# Substitutions in a minibinder against a bacterial aspartyl protease

Target, a bacterial aspartyl protease or one domain of it: MGLTFVSITISNPADPDKKTTVDCLIDSGAVYSVIPKRILNNLKIKPEETRQFTLANGEKMKRAVGIARFQMNGKKGGTPVVFGEKKDSDLLGATALEAMGMTFNPLTRELLPLLMIIG

Starting binder, 81 residues: EEEKKRMFRRLVSSDYTVEDLRKFEEKDPGLFNAAIIVAKRQGDKDMAQRVLNALNIAYKEGIVDKEDYEEQKKSLEKLLQ

The site on the target combines hydrophobic side chains (F5, L25, L91), acidic ones (D23, D27, E59, D90) and a loop carrying K86, K87 and S89. The binder faces it mainly with helices 1, 3 and 5.

All structures and binding effects here come from computation rather than experiment. Each trial is compared with the baseline, the best design up to that point.

## Trial 1: K40Y

Binder K40, in helix 3, only grazes target A56. Is the K40Y variant predicted to bind less well than the starting design?

Result: No, it is predicted to bind better, and K40Y joins the baseline. Y40 rests against target A56 and N57, probably because a broad ring covers this loop better than a flexible lysine. The gain comes despite lost contacts between binder K5, Q42 and K78 and target F5, M1 and N57, respectively.

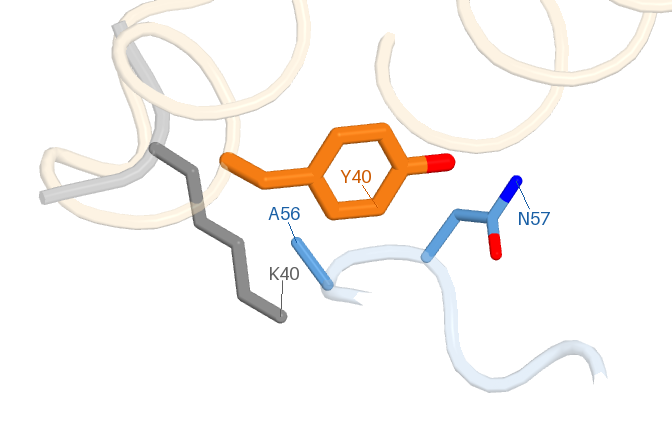
K40Y, with the old side chain in gray, the new one in orange, and target A56 and N57 in blue. These views use one predicted model apiece and draw its polar contacts as dashes; the text counts only contacts that most of the models share.

## Trial 2: F8I and Y40D

Binder F8, in helix 1, lies against target L3 and F5, while Y40 covers target A56 and N57. Should the variant with F8I and Y40D be considered a predicted downgrade from the baseline?

Result: Yes, a large one, and its position on the target is uncertain. Removing two aromatic rings may cost packing at both patches, but the effects cannot be separated.

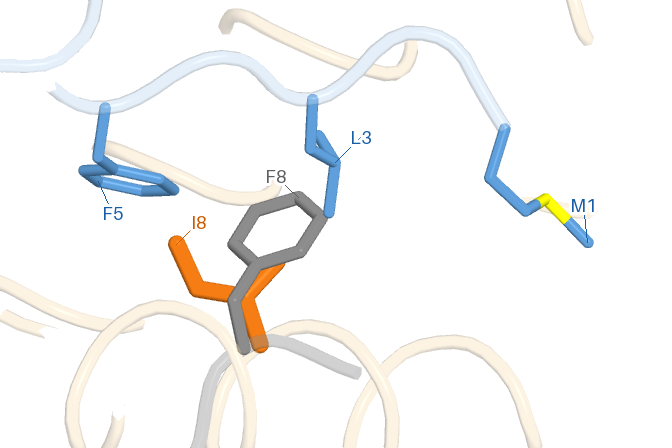
F8I beside target M1, L3 and F5.

## Trial 3: K5A

Binder K5, in helix 1, now only brushes target L3 and F5. Is predicted binding preserved, improved, or reduced following K5A?

Result: Improved, and K5A is carried forward. A5 makes light contact with target T4 and F5, and binder E1 loses a hydrogen bond to the backbone of target S7. These contacts do not explain the gain, although alanine's preference for helices may contribute.

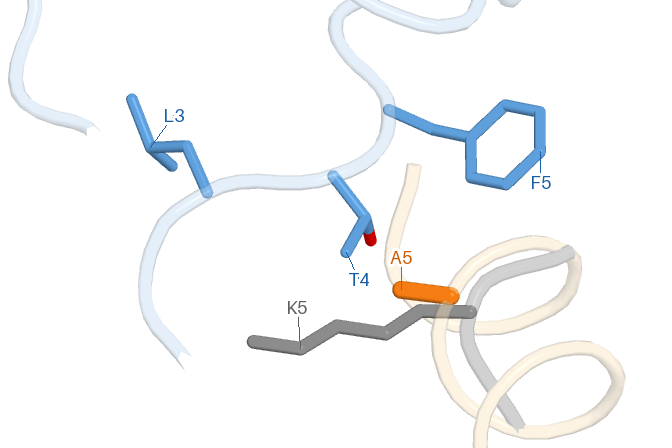
K5A beside target L3, T4 and F5.

## Trial 4: V38F and Y40Q

In binder helix 3, V38 sits against target L25, and Y40 against target A56 and N57. Is the variant with V38F and Y40Q predicted to bind less well than the baseline?

Result: No, it is predicted to bind better, and the baseline now carries K5A, V38F and Q40. F38 reaches target M1 and R109, while Q40 only skims target A56. Binder R41 shifts its packing from target A56 to D27. Binder K74 gains contact with target N57, and binder S75 gains contact with target A56 but loses a hydrogen bond to N57. The larger ring at 38 may fill space that valine cannot, though neither substitution is tested alone.

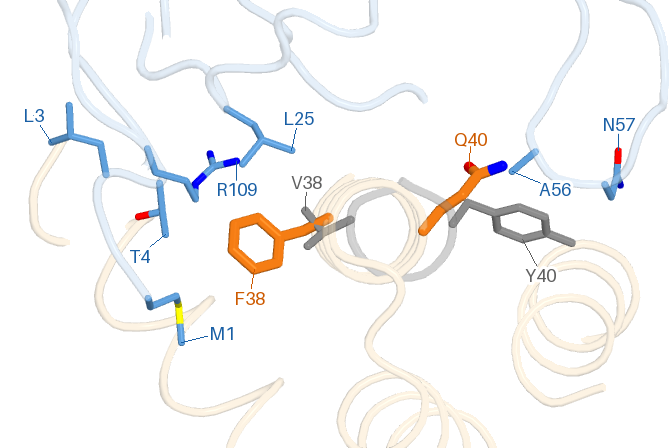
V38F and Y40Q among target M1, L25, A56, N57 and R109.

## Trial 5: V12R and E71D

Binder V12, in helix 1, lightly contacts target M1, and E71, in helix 5, lies near the similarly charged target E59. Should the variant with V12R and E71D be considered a predicted downgrade?

Result: Yes, a severe one, with no reliable model of the complex. Arginine may be too bulky or polar beside the methionine, and aspartate may weaken helix 5. Either or both could be responsible.

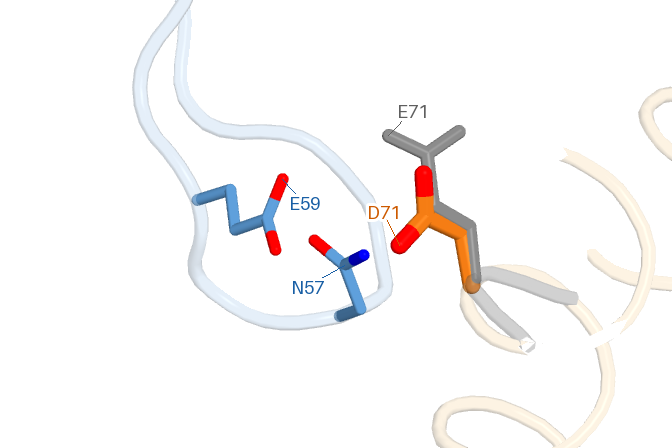
E71D near target N57 and E59, with the variant laid onto the earlier design's pose.

## Trial 6: K4I

Binder K4, in helix 1, lies along target F5 and D23, hydrogen-bonds to the D23 backbone and forms a salt bridge with target D90. Is predicted binding preserved, improved, or reduced following K4I?

Result: Greatly reduced, so K4 stays. The variant cannot be placed with confidence. Isoleucine offers hydrocarbon but no charged amino group, so the likely cost is the salt bridge and hydrogen bond.

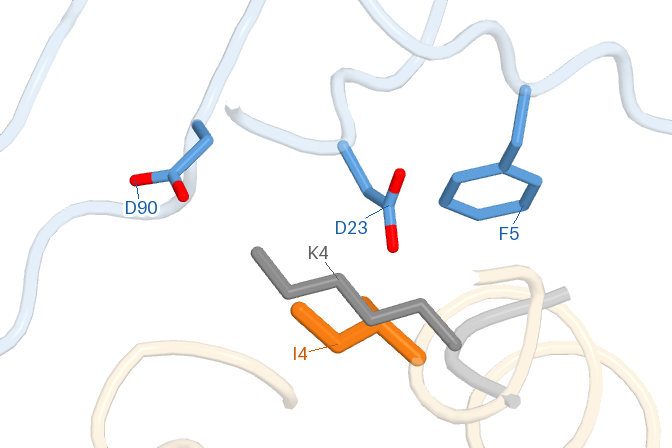
K4I beside target F5, D23 and D90.

## Trial 7: F38V and E71D

Binder F38 contacts target M1 and R109, while binder E71 sits near target E59. Is the variant with F38V and E71D expected to bind less well than the baseline?

Result: Yes, far less well, and neither is kept. V38 returns to target L25, and D71 remains near the negative charge of target E59. Binder R41 loses its packing against target D27, although binder E1 gains contact with target V6 and hydrogen bonds to S7. Losing the ring is a plausible cause, but E71D also appears in trial 5 and may share the blame.

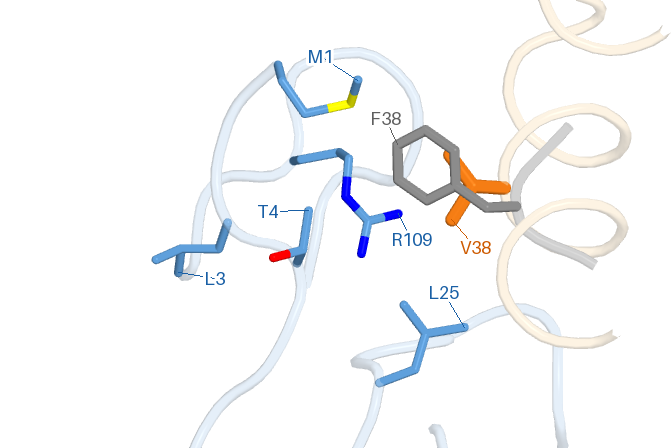
F38V among target M1, L3, T4, L25 and R109.

## Trial 8: E2R

Binder E2, at the start of helix 1, makes only glancing contact with target D23. Should the E2R variant be considered a predicted downgrade?

Result: No, essentially a lateral move, and the baseline keeps E2. R2 just reaches target S7 and D23. The position is probably too peripheral for even a charge reversal to matter.

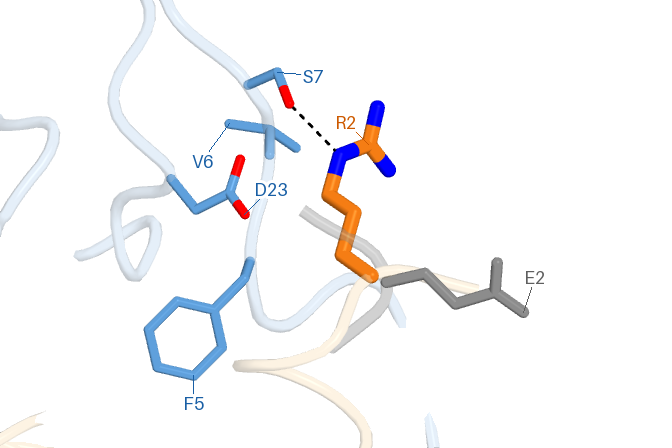
E2R beside target F5, V6, S7 and D23.

## Trial 9: A34Y

Binder A34, in helix 3, hydrogen-bonds through its backbone to target S89. Is predicted binding preserved, improved, or reduced following A34Y?

Result: Sharply reduced, and no dependable bound arrangement emerges. A backbone hydrogen bond implies that the helix comes close to the target here, probably leaving too little room for a tyrosine ring.

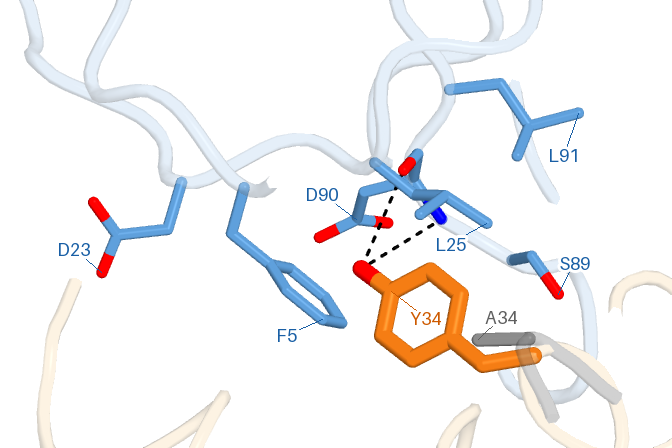
A34Y among target F5, D23, L25, S89, D90 and L91.

## Trial 10: E25R

Binder E25, in helix 2, forms a salt bridge with target K87. Is the E25R variant predicted to bind less well than the baseline?

Result: Yes, much less well, and its contacts are uncertain. Unlike position 2, this position has a direct charged partner, so reversing the charge likely turns attraction into repulsion.

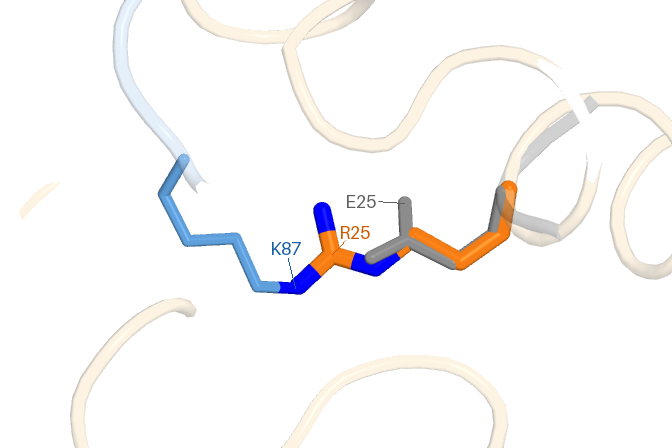
E25R near target K87, with the variant superimposed on the earlier design's pose.

## Trial 11: F8D

In the current baseline, binder F8 nestles against target M1, T4 and F5. Should the F8D variant be considered a predicted downgrade?

Result: Yes, a large one, without a trustworthy placement on the target. Aspartate is short and costly to remove from water, so it is probably a poor substitute for a ring on this largely nonpolar patch.

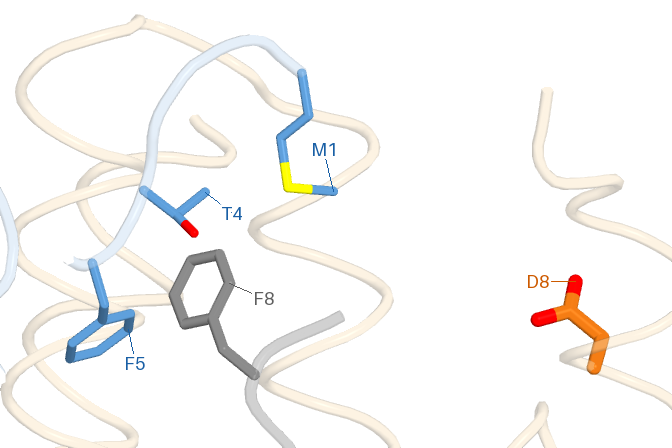
F8D near target M1, T4 and F5, with the variant laid onto the earlier design's pose.

## Trial 12: R41W

Binder R41, in helix 3, lies against target D27 and G29, forming a salt bridge with the first and a hydrogen bond to the backbone of the second. Is predicted binding preserved, improved, or reduced following R41W?

Result: Greatly reduced, and the bound structure is unresolved. Tryptophan cannot supply the salt bridge, and its rigid rings may fit badly where arginine's slender chain reaches in.

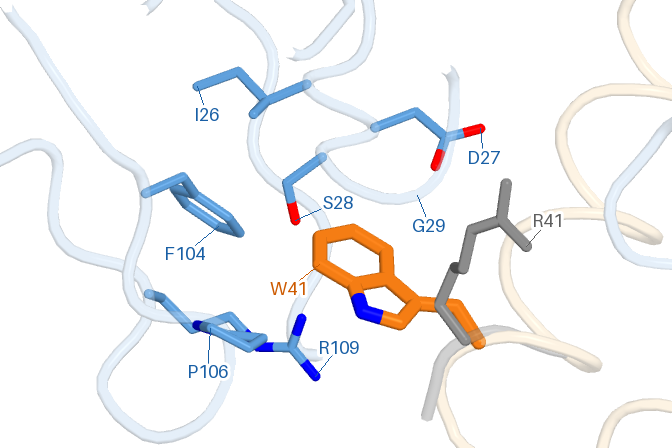
R41W among target D27, S28, G29, F104, P106 and R109.

## Trial 13: R41L

Binder R41 engages target D27 and the G29 backbone through its charged tip. Is the R41L variant expected to bind less well than the baseline?

Result: Yes, far less well, again with no reliable placement. Leucine is smaller than tryptophan and suits a helix, so bulk alone is unlikely to explain both results. The missing polar contacts are the likelier common cause.

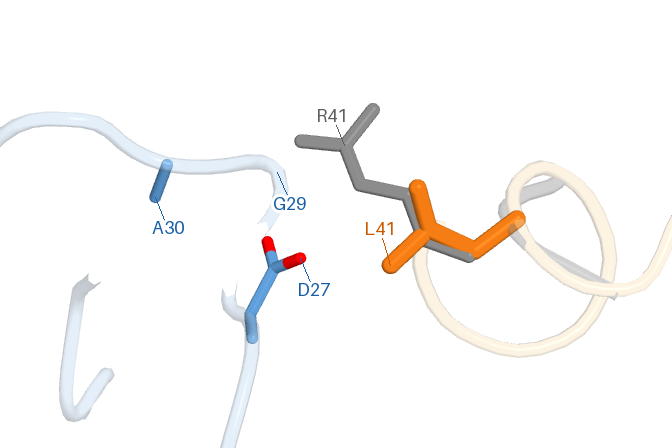
R41L near target D27, G29 and A30, with the variant superimposed on the earlier design's pose.

## Trial 14: E71I

Binder E71 holds a negative charge close to that of target E59. Should the E71I variant be considered a predicted downgrade?

Result: No, essentially a lateral move, and E71 stays. I71 only brushes target N57 and E59. Removing the like-charge pairing brings no clear benefit, perhaps because water already screens it and isoleucine adds little packing.

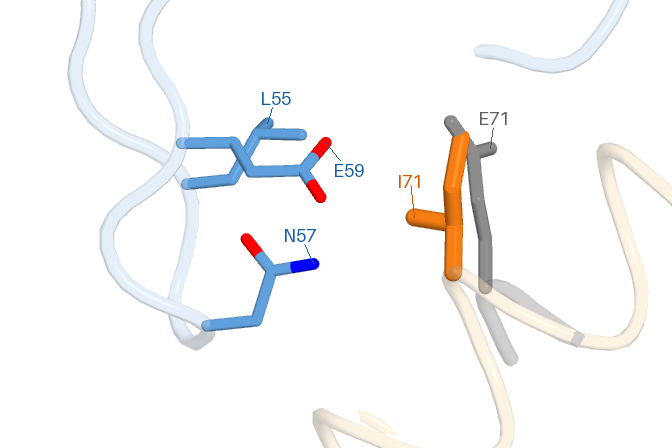
E71I beside target L55, N57 and E59.

## Trial 15: K4Q

Binder K4 contacts target F5 and D23 and pairs with the charge of target D90. Is predicted binding preserved, improved, or reduced following K4Q?

Result: Sharply reduced, and the complex cannot be modelled confidently. Glutamine can donate hydrogen bonds but is neutral. Together with K4I, this suggests that the position needs lysine's charge or reach, and that polarity alone is insufficient.

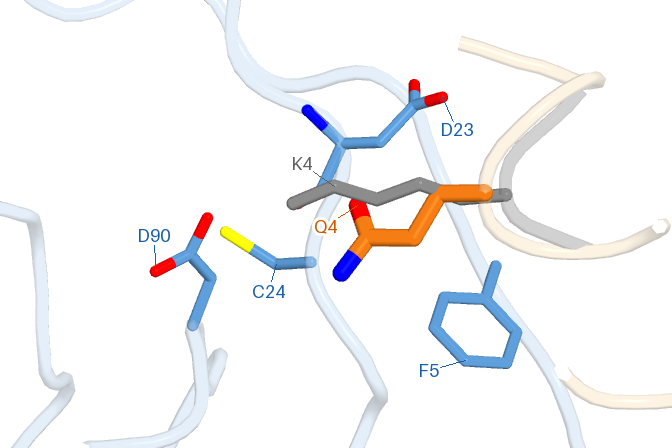
K4Q beside target F5, D23, C24 and D90.

## Trial 16: F8Y

The ring of binder F8 is in contact with target M1, T4 and F5. Is the F8Y variant predicted to bind less well than the baseline?

Result: Yes, much less well, although tyrosine adds only a hydroxyl group. There are no dependable contacts to show why. The hydroxyl may crowd the patch or become buried without a hydrogen-bond partner.

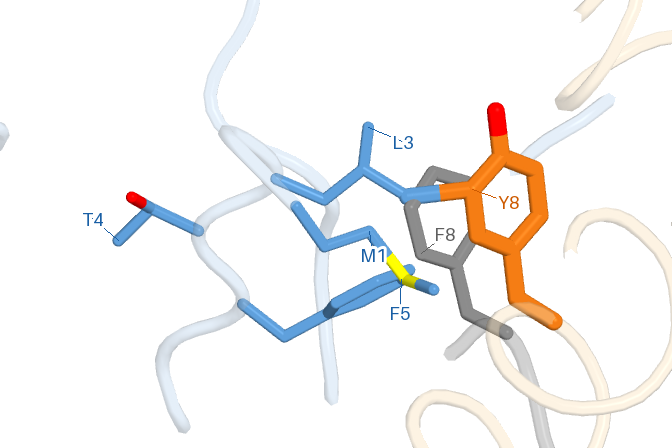
F8Y beside target M1, L3, T4 and F5.

## Trial 17: E2K and R41K

Binder E2 grazes target D23, while binder R41 bonds to target D27 and G29. Should the variant with E2K and R41K be considered a predicted downgrade?

Result: Yes, a large one. K2 lightly contacts target S7 and D23, and binder V12 gains packing against target M1. K41 still touches target D27 but loses the salt bridge and the contacts with G29. Since E2R changes little, R41K is the likelier cause, though it is not isolated. Arginine's longer reach and forked tip may matter as well as its charge.

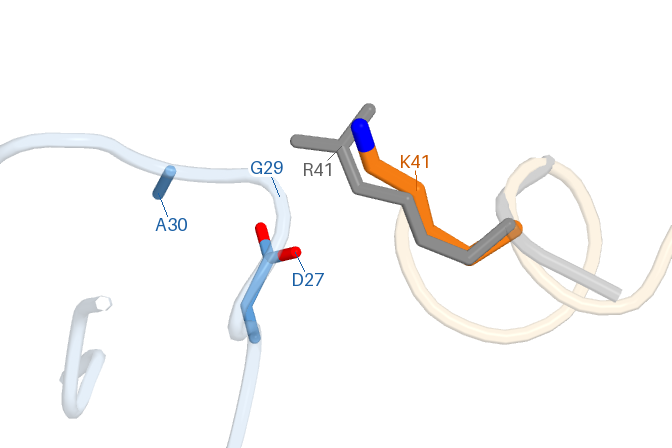
R41K beside target D27, G29 and A30.

## Trial 18: R41Y and K74M

Binder R41 engages target D27 and G29, and K74, in helix 5, leans against target N57. Is predicted binding preserved, improved, or reduced following R41Y and K74M?

Result: Greatly reduced, with the binder's placement uncertain. Losing the arginine's polar contacts would fit the other results at position 41, but the share due to K74M is unknown.

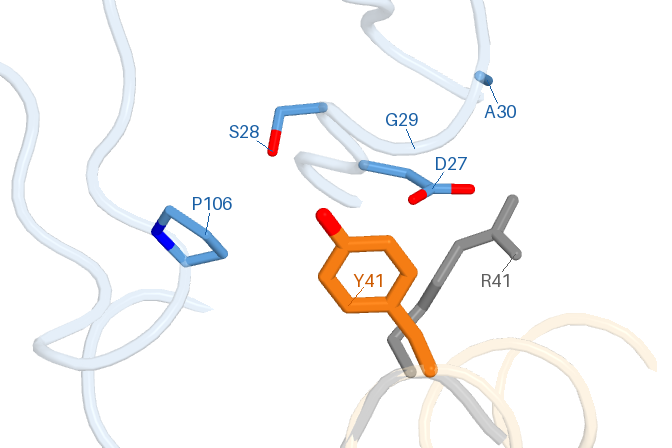
R41Y near target D27, S28, G29, A30 and P106, with the variant laid onto the earlier design's pose.

## The final design

The best design overall is the trial 4 variant: EEEKARMFRRLVSSDYTVEDLRKFEEKDPGLFNAAIIFAQRQGDKDMAQRVLNALNIAYKEGIVDKEDYEEQKKSLEKLLQ

It differs from the start by K5A, V38F and K40Q. It is predicted to bind far better, and its interface is modelled with confidence.

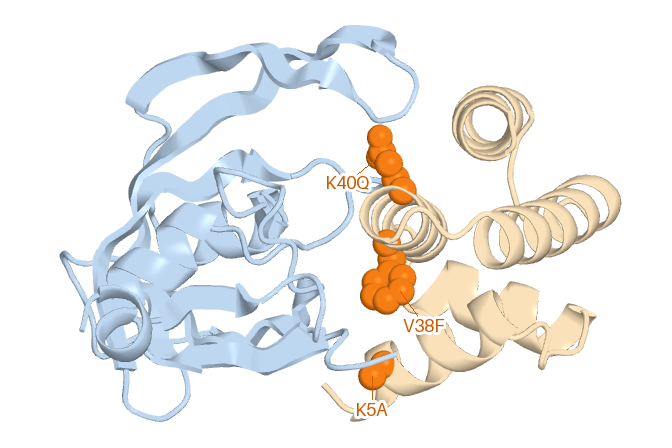
The whole final complex, with the target in pale blue, the binder in pale orange and the side chains that differ from the start as orange spheres.

## What this target wants from a binder

The predictions favor three matched charges: binder K4 against target D90, binder E25 against target K87, and binder R41 against target D27. The lysine and arginine also hydrogen-bond to the target's backbone, so their shape probably matters too.

For packing, they favor phenylalanine at binder position 8, against target M1, T4 and F5, and a small residue at 34, beside target S89. Phenylalanine at 38, facing target M1 and R109, also appears favorable, though the evidence comes only from paired substitutions. Binder I37 covers target L25 and L91, and binder N33 and D68 engage target K87, but these positions are untested.

At the binder's edges, alanine is preferred to lysine at 5. Tyrosine is preferred to lysine at 40, where glutamine also serves alongside F38. Positions 2 and 71 accept arginine and isoleucine, respectively, without clear gain.

The predictions argue against neutralizing binder K4, reversing the charge of E25 or adding bulk at A34. They also advise caution with any replacement of F8 or R41, however conservative it looks.